Design review of a minibinder against a Verrucomicrobiota DUF4440 domain-containing protein

Target sequence: MKPLLLAGLISFVASPFALSQTPSSTDNKTAEQEVRAVIEQYRTALMKRDTAALERIWADDYTFINASGTVLTKAERLANAKSGATNLGTIESDPNMKIRVYGGDVAIAISRVTIKGQYSGKATSGQFQSSIVFAKTPSGWQLVCNQITPVALP

Starting binder sequence: DKEVEKLIKQIDDLIKNTKKYIKNSPKNKGEAKELLKLAKKYRKIAKKDPEKAAKALDKLFYLAFLIMQ

Backbone model:
Amino acid sequence: MKPLLLAGLISFVASPFALSQTPSSTDNKTAEQEVRAVIEQYRTALMKRDTAALERIWADDYTFINASGTVLTKAERLANAKSGATNLGTIESDPNMKIRVYGGDVAIAISRVTIKGQYSGKATSGQFQSSIVFAKTPSGWQLVCNQITPVALP
Amino acid sequence: DKEVEKLIKQIDDLIKNTKKYIKNSPKNKGEAKELLKLAKKYRKIAKKDPEKAAKALDKLFYLAFLIMQ
């Protein structure tokens, strides 16, 4: 660290910039925090069927493998969200989600998610093991692949 | 009766949503077509055997939940 810059920070002006200086994108802790934020944006966008947010969050070549093993494109998932064919109610976050970062620009998130929804007033729920692959692009972190596998509830 | 009418509406809504999914995902239609076939089967018997149709509907909604994500 250059000591001259730090010495200049002892002035009495309260400086929020000095506290939250963003590390480089190659810092695994920073990358993990960014990916966690994108996962939260994704979960919220899915629940709200926010297709504008999903358009930004999903890479152009995004691939989804659903709980039945069907492979869906970004365009298909957007159409299902727009039409209401996919309508997820509540998606619970996993406090034990694990994220690994590779080379500063690829990440994998592994989590267990509980999704609660309904069809015409009839409640249904499922638990799924989820894997998500992320790539960092000039516009930020995007989902490039997501697979879910159903799990039996104990 | 009103419970049978509710059951039929739930099956009809499932059929409608499954058709939307198939239209949006034509390459991935196999499982959704089977779900649609089953939903139509139980739609036909809902008035005659509503208990059987109601039991089937619980399983059909879970399958739809798996398929239409």
């Amino acid at each position: 660290m250059k000591p001259l810059l730090l010495a200049g920070l002892i002035s009495f002006v309260a400086s929020p910039f000095a506290l939250s200086q963003t590390p480089s994108s190659t810092d695994n802790k920073t990358a993990e925090q960014e990916v966690r934020a994108v996962i939260e944006q994704y979960r919220t966008a899915l629940m709200k069927r926010d297709t504008a947010a999903l358009e930004r969050i999903w890479a152009d070549d995004y691939t989804f493998i659903n709980a039945s093993g069907t492979v869906l494109t970004k365009a298909e998932r957007l159409a299902n969200a727009k039409s209401g064919a996919t309508n997820l109610g509540t998606i619970e976050s996993d406090p034990n989600m694990k994220i690994r970062v590779y080379g500063g620009d690829v990440a994998i998130a592994i989590s267990r998610v509980t999704i609660k929804g309904q069809y015409s007033g009839k409640a249904t729920s499922g638990q799924f093991q989820s894997s998500i692959v992320f790539a960092k692009t000039p516009s930020g972190w995007q989902l490039v692949c997501n697979q879910i596998t159903p799990v039996a509830l104990p | 009766d009103k419970e049978v009418e509710k059951l039929i509406k739930q099956i009809d809504d499932l059929i409608k949503n499954t058709k939307k999914y198939i239209k949006n995902s034509p390459k991935n239609k196999g499982e959704a077509k089977e779900l649609l076939k089953l939903a139509k089967k139980y739609r036909k018997i809902a008035k005659k055997d509503p208990e059987k149709a109601a039991k089937a509907l619980d399983k059909l909604f879970y399958l739809a939940f798996l398929i239409m994500q």

The three-helix binder lies across the target's 119–122 loop, the strands around Ile115 and Phe128, and the helix and loop spanning Glu76 to Leu88. All structures, and all verdicts on whether binding rises, falls or holds, are computed rather than measured.

Each round alters the reference, the best design so far. Swaps are always in the binder, residues numbered above 69 are always the target's, and lower-numbered target residues are identified as such.

Round 1 makes the swap Met68Ile in the binder's tail. Benchmarked against the starting design, it ranks higher for predicted binding and becomes the reference. Both residues hydrogen-bond through their backbone to Thr86, while Phe65 now also touches Gly117 and Tyr62 reaches Leu153. The less flexible isoleucine may help settle the neighbouring helix.

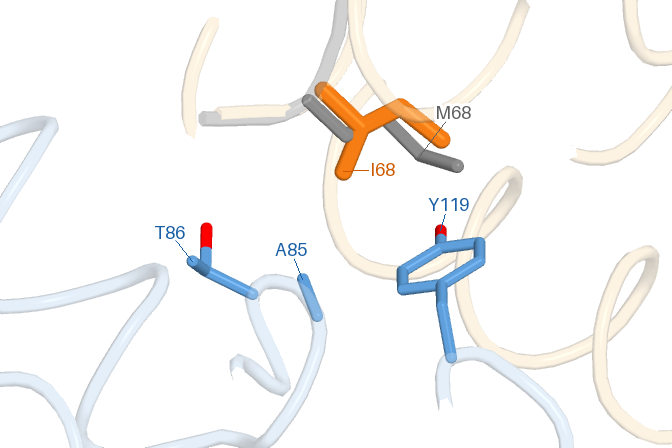
Met68Ile near target Thr86 and Tyr119, with the old side chain gray, the new one orange and target residues blue. The close-ups each come from a single predicted structure, whose polar contacts are dashed; only those that persist from model to model count as bonds in the text.

Round 2 builds Thr18Phe, Asn28Trp, Phe65Thr and Ile68Thr into the reference. The variant is predicted to be much the weaker binder, with no reliable placement on the target. Threonine probably cannot cover Phe65's patch around Ile115 and Thr124, and tryptophan may disrupt Asn28's hydrogen bonds to Val71 and Glu76.

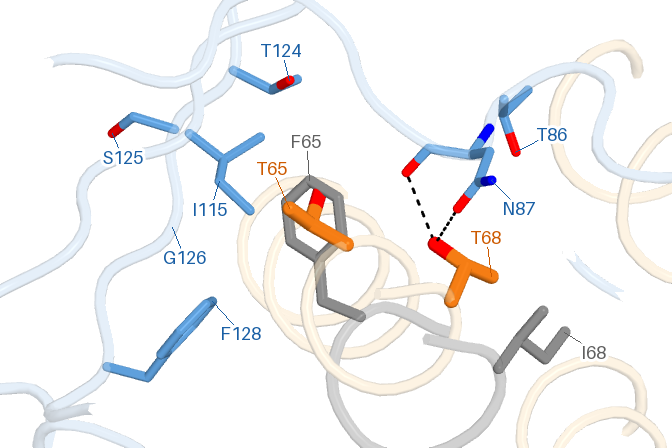
Phe65Thr and Ile68Thr with target Thr86, Ile115 and Thr124.

Round 3 combines Gln10Glu, Ser25His and Phe61Ile. In the model, it performs worse than the reference. Glu10 forms a salt bridge with Lys122, His25 hydrogen-bonds to Asn80 and Ile61 adds contact with Tyr119, but Lys20 lets go of Ser83. New contacts do not guarantee a net gain.

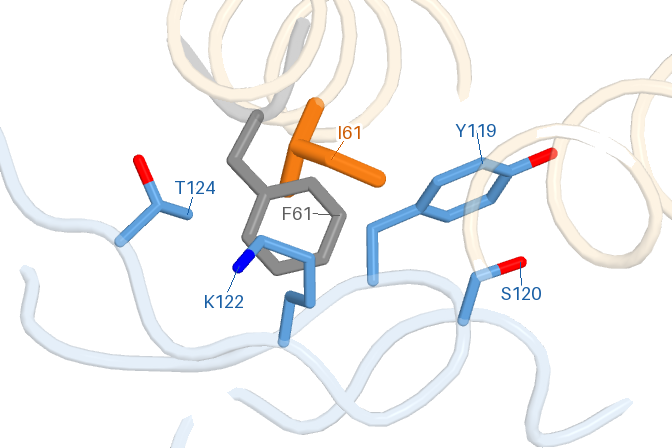
Phe61Ile with target Tyr119, Lys122 and Thr124.

Round 4 tries Ser25His alone. It ranks far below the reference for predicted binding, and no dependable complex emerges. The loop serine only grazes Leu72, Glu76 and Asn80, so a ring may fit poorly in this arrangement, although the previous round accommodates one.

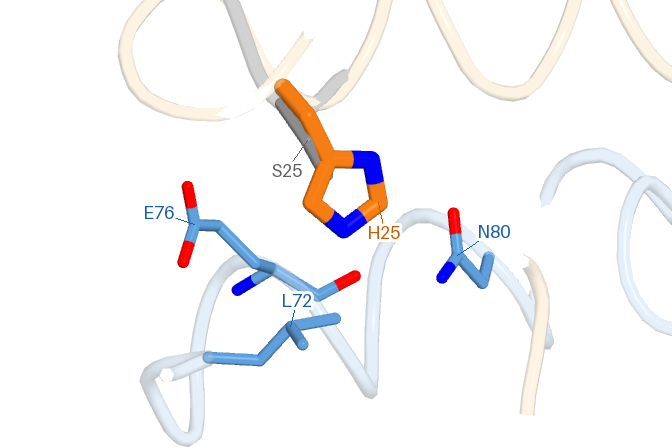
Ser25His with target Leu72, Glu76 and Asn80.

Round 5 introduces Leu14Phe in the first helix. The variant is expected to be the weaker binder. Both side chains rest on Tyr119, but while Thr18 gains a hydrogen bond to that tyrosine, Gln10 leaves Lys122 and Lys20 loses its bond to Ser83. The larger ring may nudge the helix aside.

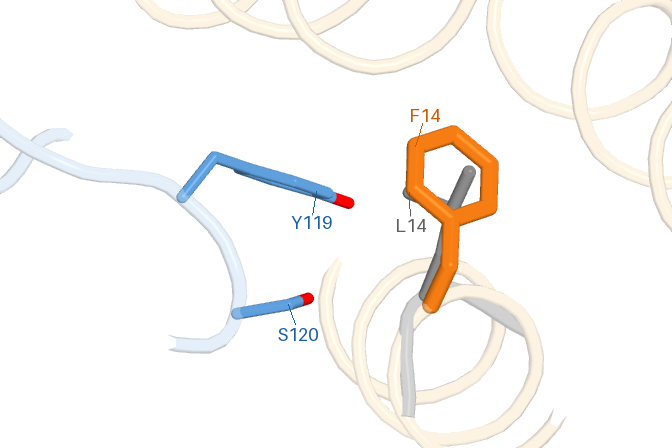
Leu14Phe with target Tyr119 and Ser120, the old binder overlaid on the new pose.

Round 6 brings together Asp13Gln, Leu14Phe, Phe61His and Phe65Ala. Its computed performance is far worse than the reference's, and its position is uncertain. Losing the third helix's phenylalanines plausibly removes greasy surface from Lys122, Thr124 and Ile115.

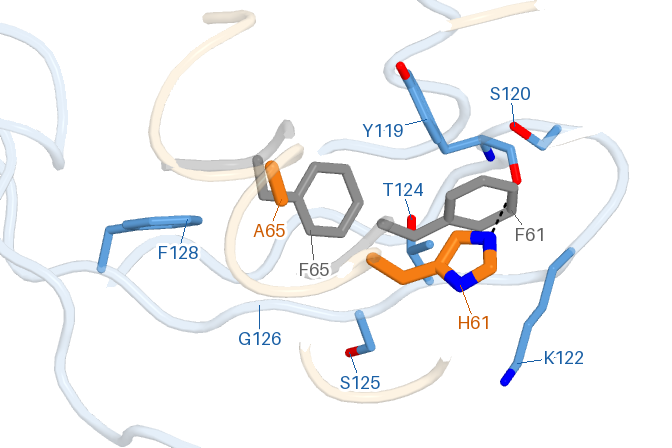
Phe61His and Phe65Ala with target Lys122, Thr124 and Phe128.

Round 7 makes Leu14Phe, Asn17Asp, Ser25His and Phe61Ile. The variant ranks far higher for predicted binding and becomes the reference. The binder shifts: Asp17 meets Tyr119 and hydrogen-bonds to Ser120, whereas Asn17 touched Ala85, and Thr18 bonds to Tyr119. Phe14 stays on Tyr119 and Ile61 on Lys122 and Thr124, while His25 makes little contact.

Two of these swaps lose when tried alone, so context matters. Shrinking residue 61 may make room for Phe14 while Asp17 secures the loop, but no variant isolates Asn17Asp.

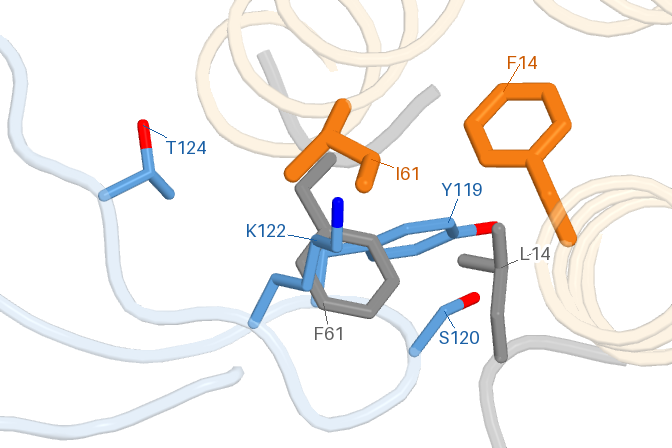
Phe61Ile and Leu14Phe with target Tyr119, Ser120 and Lys122.

Round 8 places Leu63Arg in the third helix. The result is modelled as a weaker binder than the reference. Neither residue holds a lasting target contact, so the effect seems indirect. Lys27 loses its bond to Val71 and Gln69 leaves Ile115, perhaps because the charge disturbs the binder's own packing.

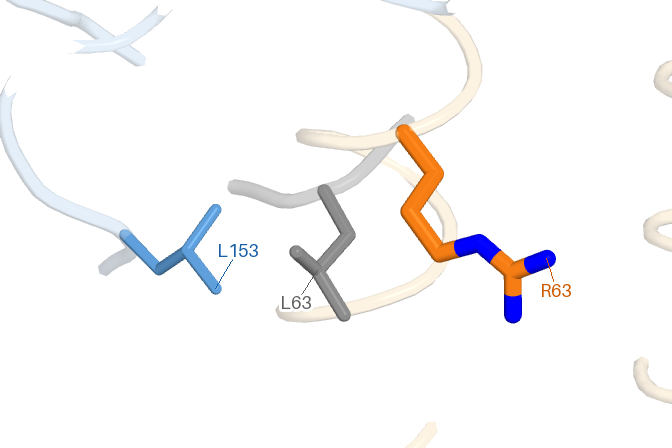
Leu63Arg with target Leu153.

Round 9 combines Thr18Ile, Ala64Ile and Phe65His. It is predicted to perform far worse, with no convincing pose. Ile18 cannot make threonine's side-chain hydrogen bond to Tyr119, Ile64 may crowd that same ring, and His65 brings polarity to the Ile115 patch. Any of these could be responsible.

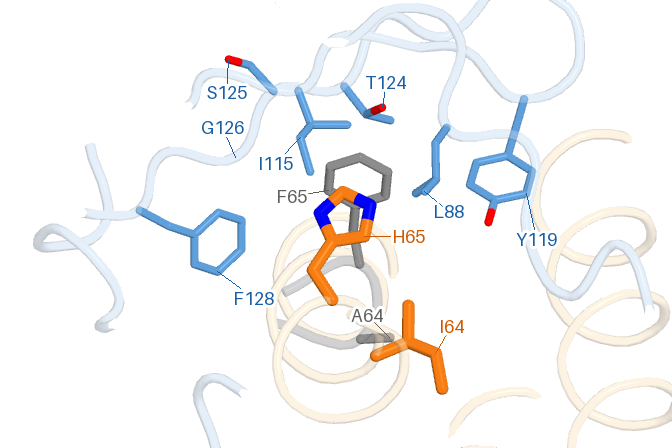
Phe65His and Ala64Ile with target Ile115, Tyr119 and Thr124.

Round 10 makes Gln10Glu, Lys29Ser and Glu31Asp. Set against the reference, it ranks higher for computed binding, and all three swaps carry forward. Glu10 turns a glancing contact with Lys122 into a salt bridge. Glu31 merely touched the target's Ser68, whereas the shorter Asp31 hydrogen-bonds to the target's Asn66, Ser68 and Thr70. Residue 29 stays out of the interface, so the acids are the likelier contributors.

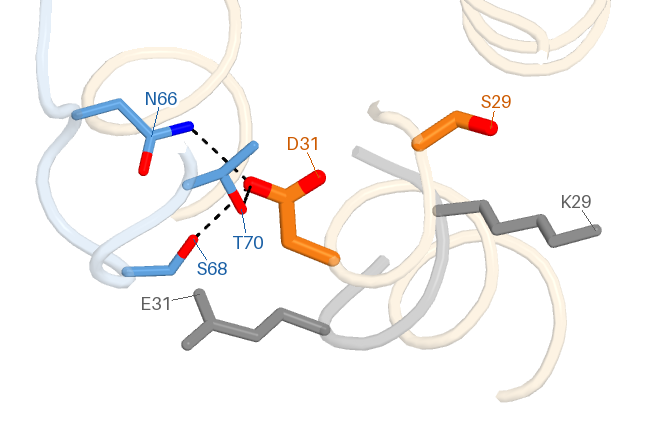
Glu31Asp and Lys29Ser with target Asn66, Ser68 and Thr70.

Round 11 builds in Phe14Ser, Ile61Val, Tyr62Met and Ile68Val. This is predicted to be a much weaker binder. Ser14 hardly reaches Tyr119, Val61 loses it, and Met62 gives up Ser125. Val68 still touches Tyr119, but the backbone bond to Thr86 is gone. The smaller side chains probably leave the tyrosine poorly enclosed.

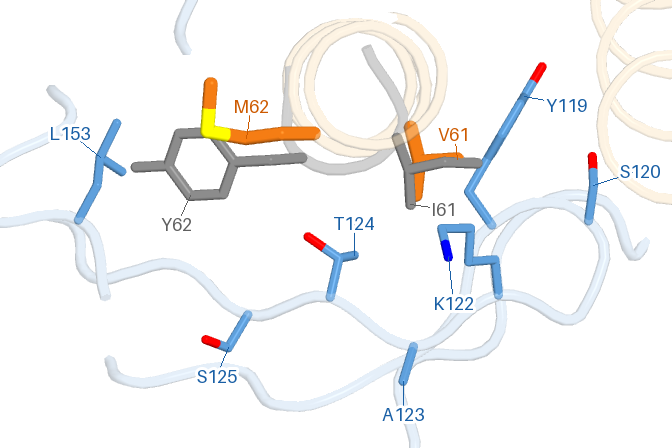
Ile61Val and Tyr62Met with target Tyr119, Thr124 and Ser125.

Round 12 tries Phe14Leu, Ile61Leu and Leu66Arg. In the model it performs far worse than the reference and finds no trustworthy placement. Arginine puts a charge where leucine lay against Phe128, a likely mismatch, and the other swaps reshape the packing around Tyr119.

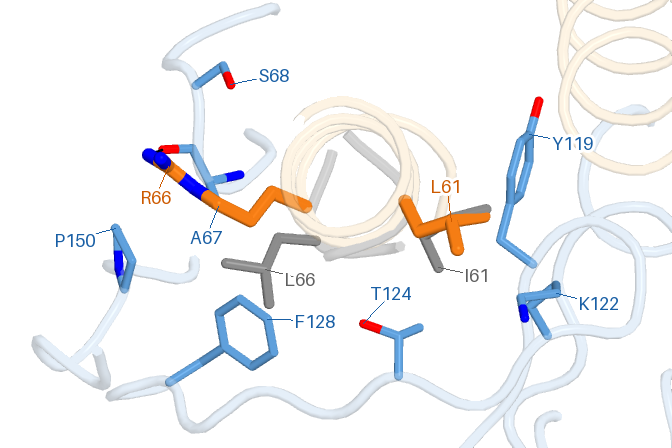
Leu66Arg and Ile61Leu with target Tyr119, Lys122 and Phe128.

Round 13 introduces Asp1Ser, Glu51Lys and Leu57Phe. It ranks above the reference for predicted binding and replaces it. Only residue 57 touches the target, lying against Lys122 both before and after. An aromatic face could suit lysine's long chain and positive charge, though the other swaps may contribute indirectly.

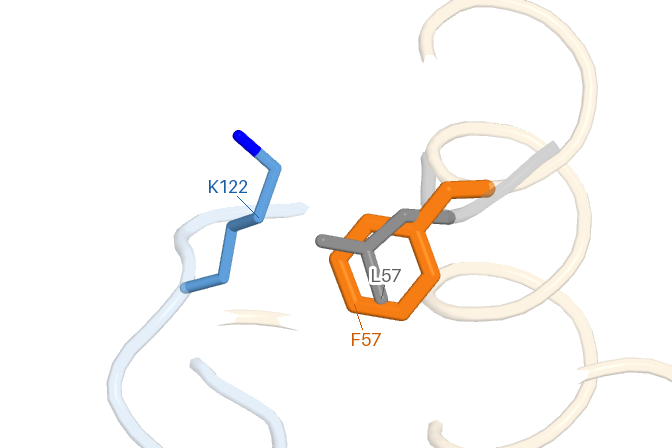
Leu57Phe with target Lys122.

Round 14 makes Asp13Arg, Phe65Tyr and Gln69Trp. The variant is expected to bind far more weakly. Of phenylalanine's broad footprint, Tyr65 keeps only Leu88 and Ile115. Trp69 moves to the target's Leu46 and Leu88, abandoning backbone bonds to Arg77 and Asn80. Arg13 bonds to Ser120, but Phe14 and Asp17 lose that serine.

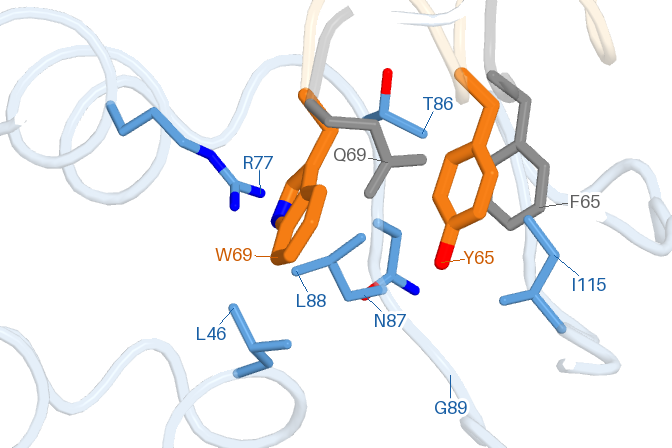
Phe65Tyr and Gln69Trp with target Leu46, Arg77, Leu88 and Ile115.

Round 15 combines Phe14Asp, Asn28Gln and Phe65Tyr. Its predicted performance falls far below the reference's, and the complex is poorly defined. Asp14 replaces a ring against Tyr119 with a charge, Gln28 lengthens a side chain already bonded to Glu76, and Tyr65 adds a hydroxyl to a closely surrounded position.

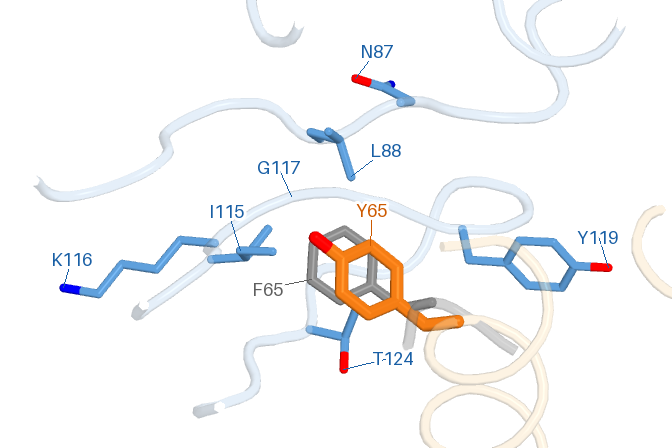
Phe65Tyr with target Leu88, Ile115 and Gly117.

Round 16 tests Ile68Thr alone. It ranks about level for predicted binding, so the reference stays. Threonine keeps the backbone bonds to Asn80 and Thr86 and the contact with Tyr119. Its added bond to Thr86 may be offset by Asp31 losing the target's Asn66 and Thr70. This hints that other swaps caused round 2's drop, although the background differs.

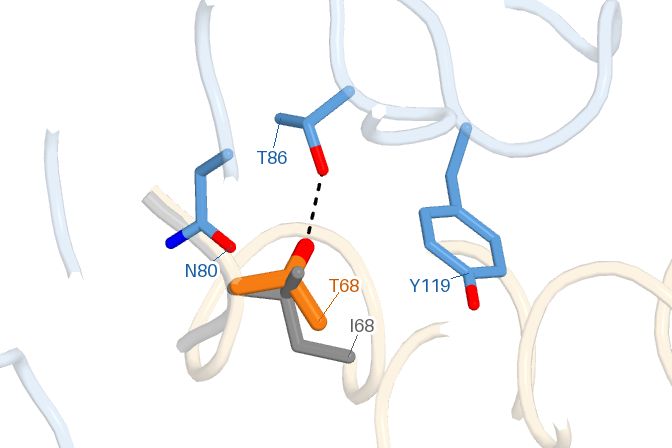
Ile68Thr with target Asn80, Thr86 and Tyr119.

Round 17 builds in Phe14Tyr, Phe65Tyr and Ile68Met. The variant is modelled as much the weaker binder. Tyr65 bonds to the Leu88 backbone but loses Lys116, Gln118 and Ser125. Tyr14 keeps Tyr119 but not the backbone bond to Ser120, and Met68 drops the bond to Asn80. The added hydroxyls may displace the snugly packed rings.

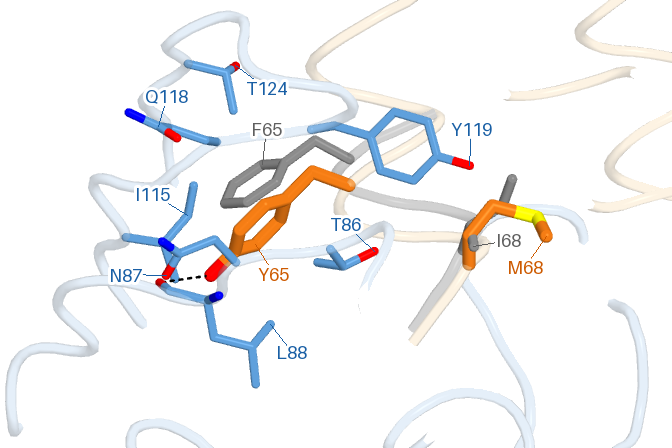
Phe65Tyr and Ile68Met with target Thr86, Leu88, Ile115 and Tyr119.

The best design overall comes from round 13 and is predicted to bind far better than the start, with a confidently modelled interface. It carries the swaps from rounds 1, 7, 10 and 13.

Final binder sequence: SKEVEKLIKEIDDFIKDTKKYIKNHPKNSGDAKELLKLAKKYRKIAKKDPKKAAKAFDKLIYLAFLIIQ

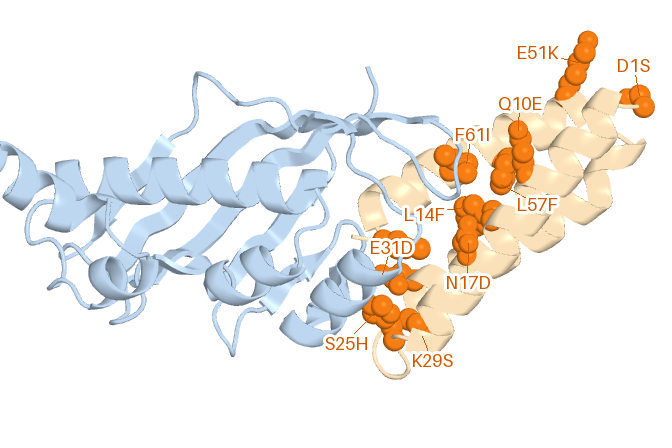
The final complex, with the target pale blue, the binder pale orange and side chains that differ from the start as orange spheres.

For this target, the predictions favor a binder that encloses the 119–122 loop. Phe14, Ile61 and a small Ala64 pack around Tyr119, while Thr18 and Asp17 hydrogen-bond to Tyr119 and Ser120. Lys122 suits both acids, Glu10 and Asp58, and nonpolar neighbours, Phe57 and Ile61. Positions 14, 17, 25 and 61 are best treated as a set.

The predictions also favor Phe65 between Leu88, Ile115 and Thr124. Every variant replacing it fares far worse, even with tyrosine, though it is never swapped alone. Leu66 supplies nonpolar contact with Phe128, and short polar side chains at 28 and 31 suit the target's Glu76 and its Asn66–Thr70 stretch. The tail bonds mainly through its backbone, with branched isoleucine or threonine preferred at 68. The modelled losses argue against trimming the packing around Tyr119, adding bulk at 64 or 69, and putting charges at 14, 63 or 66, although of these only Leu63Arg is tested alone.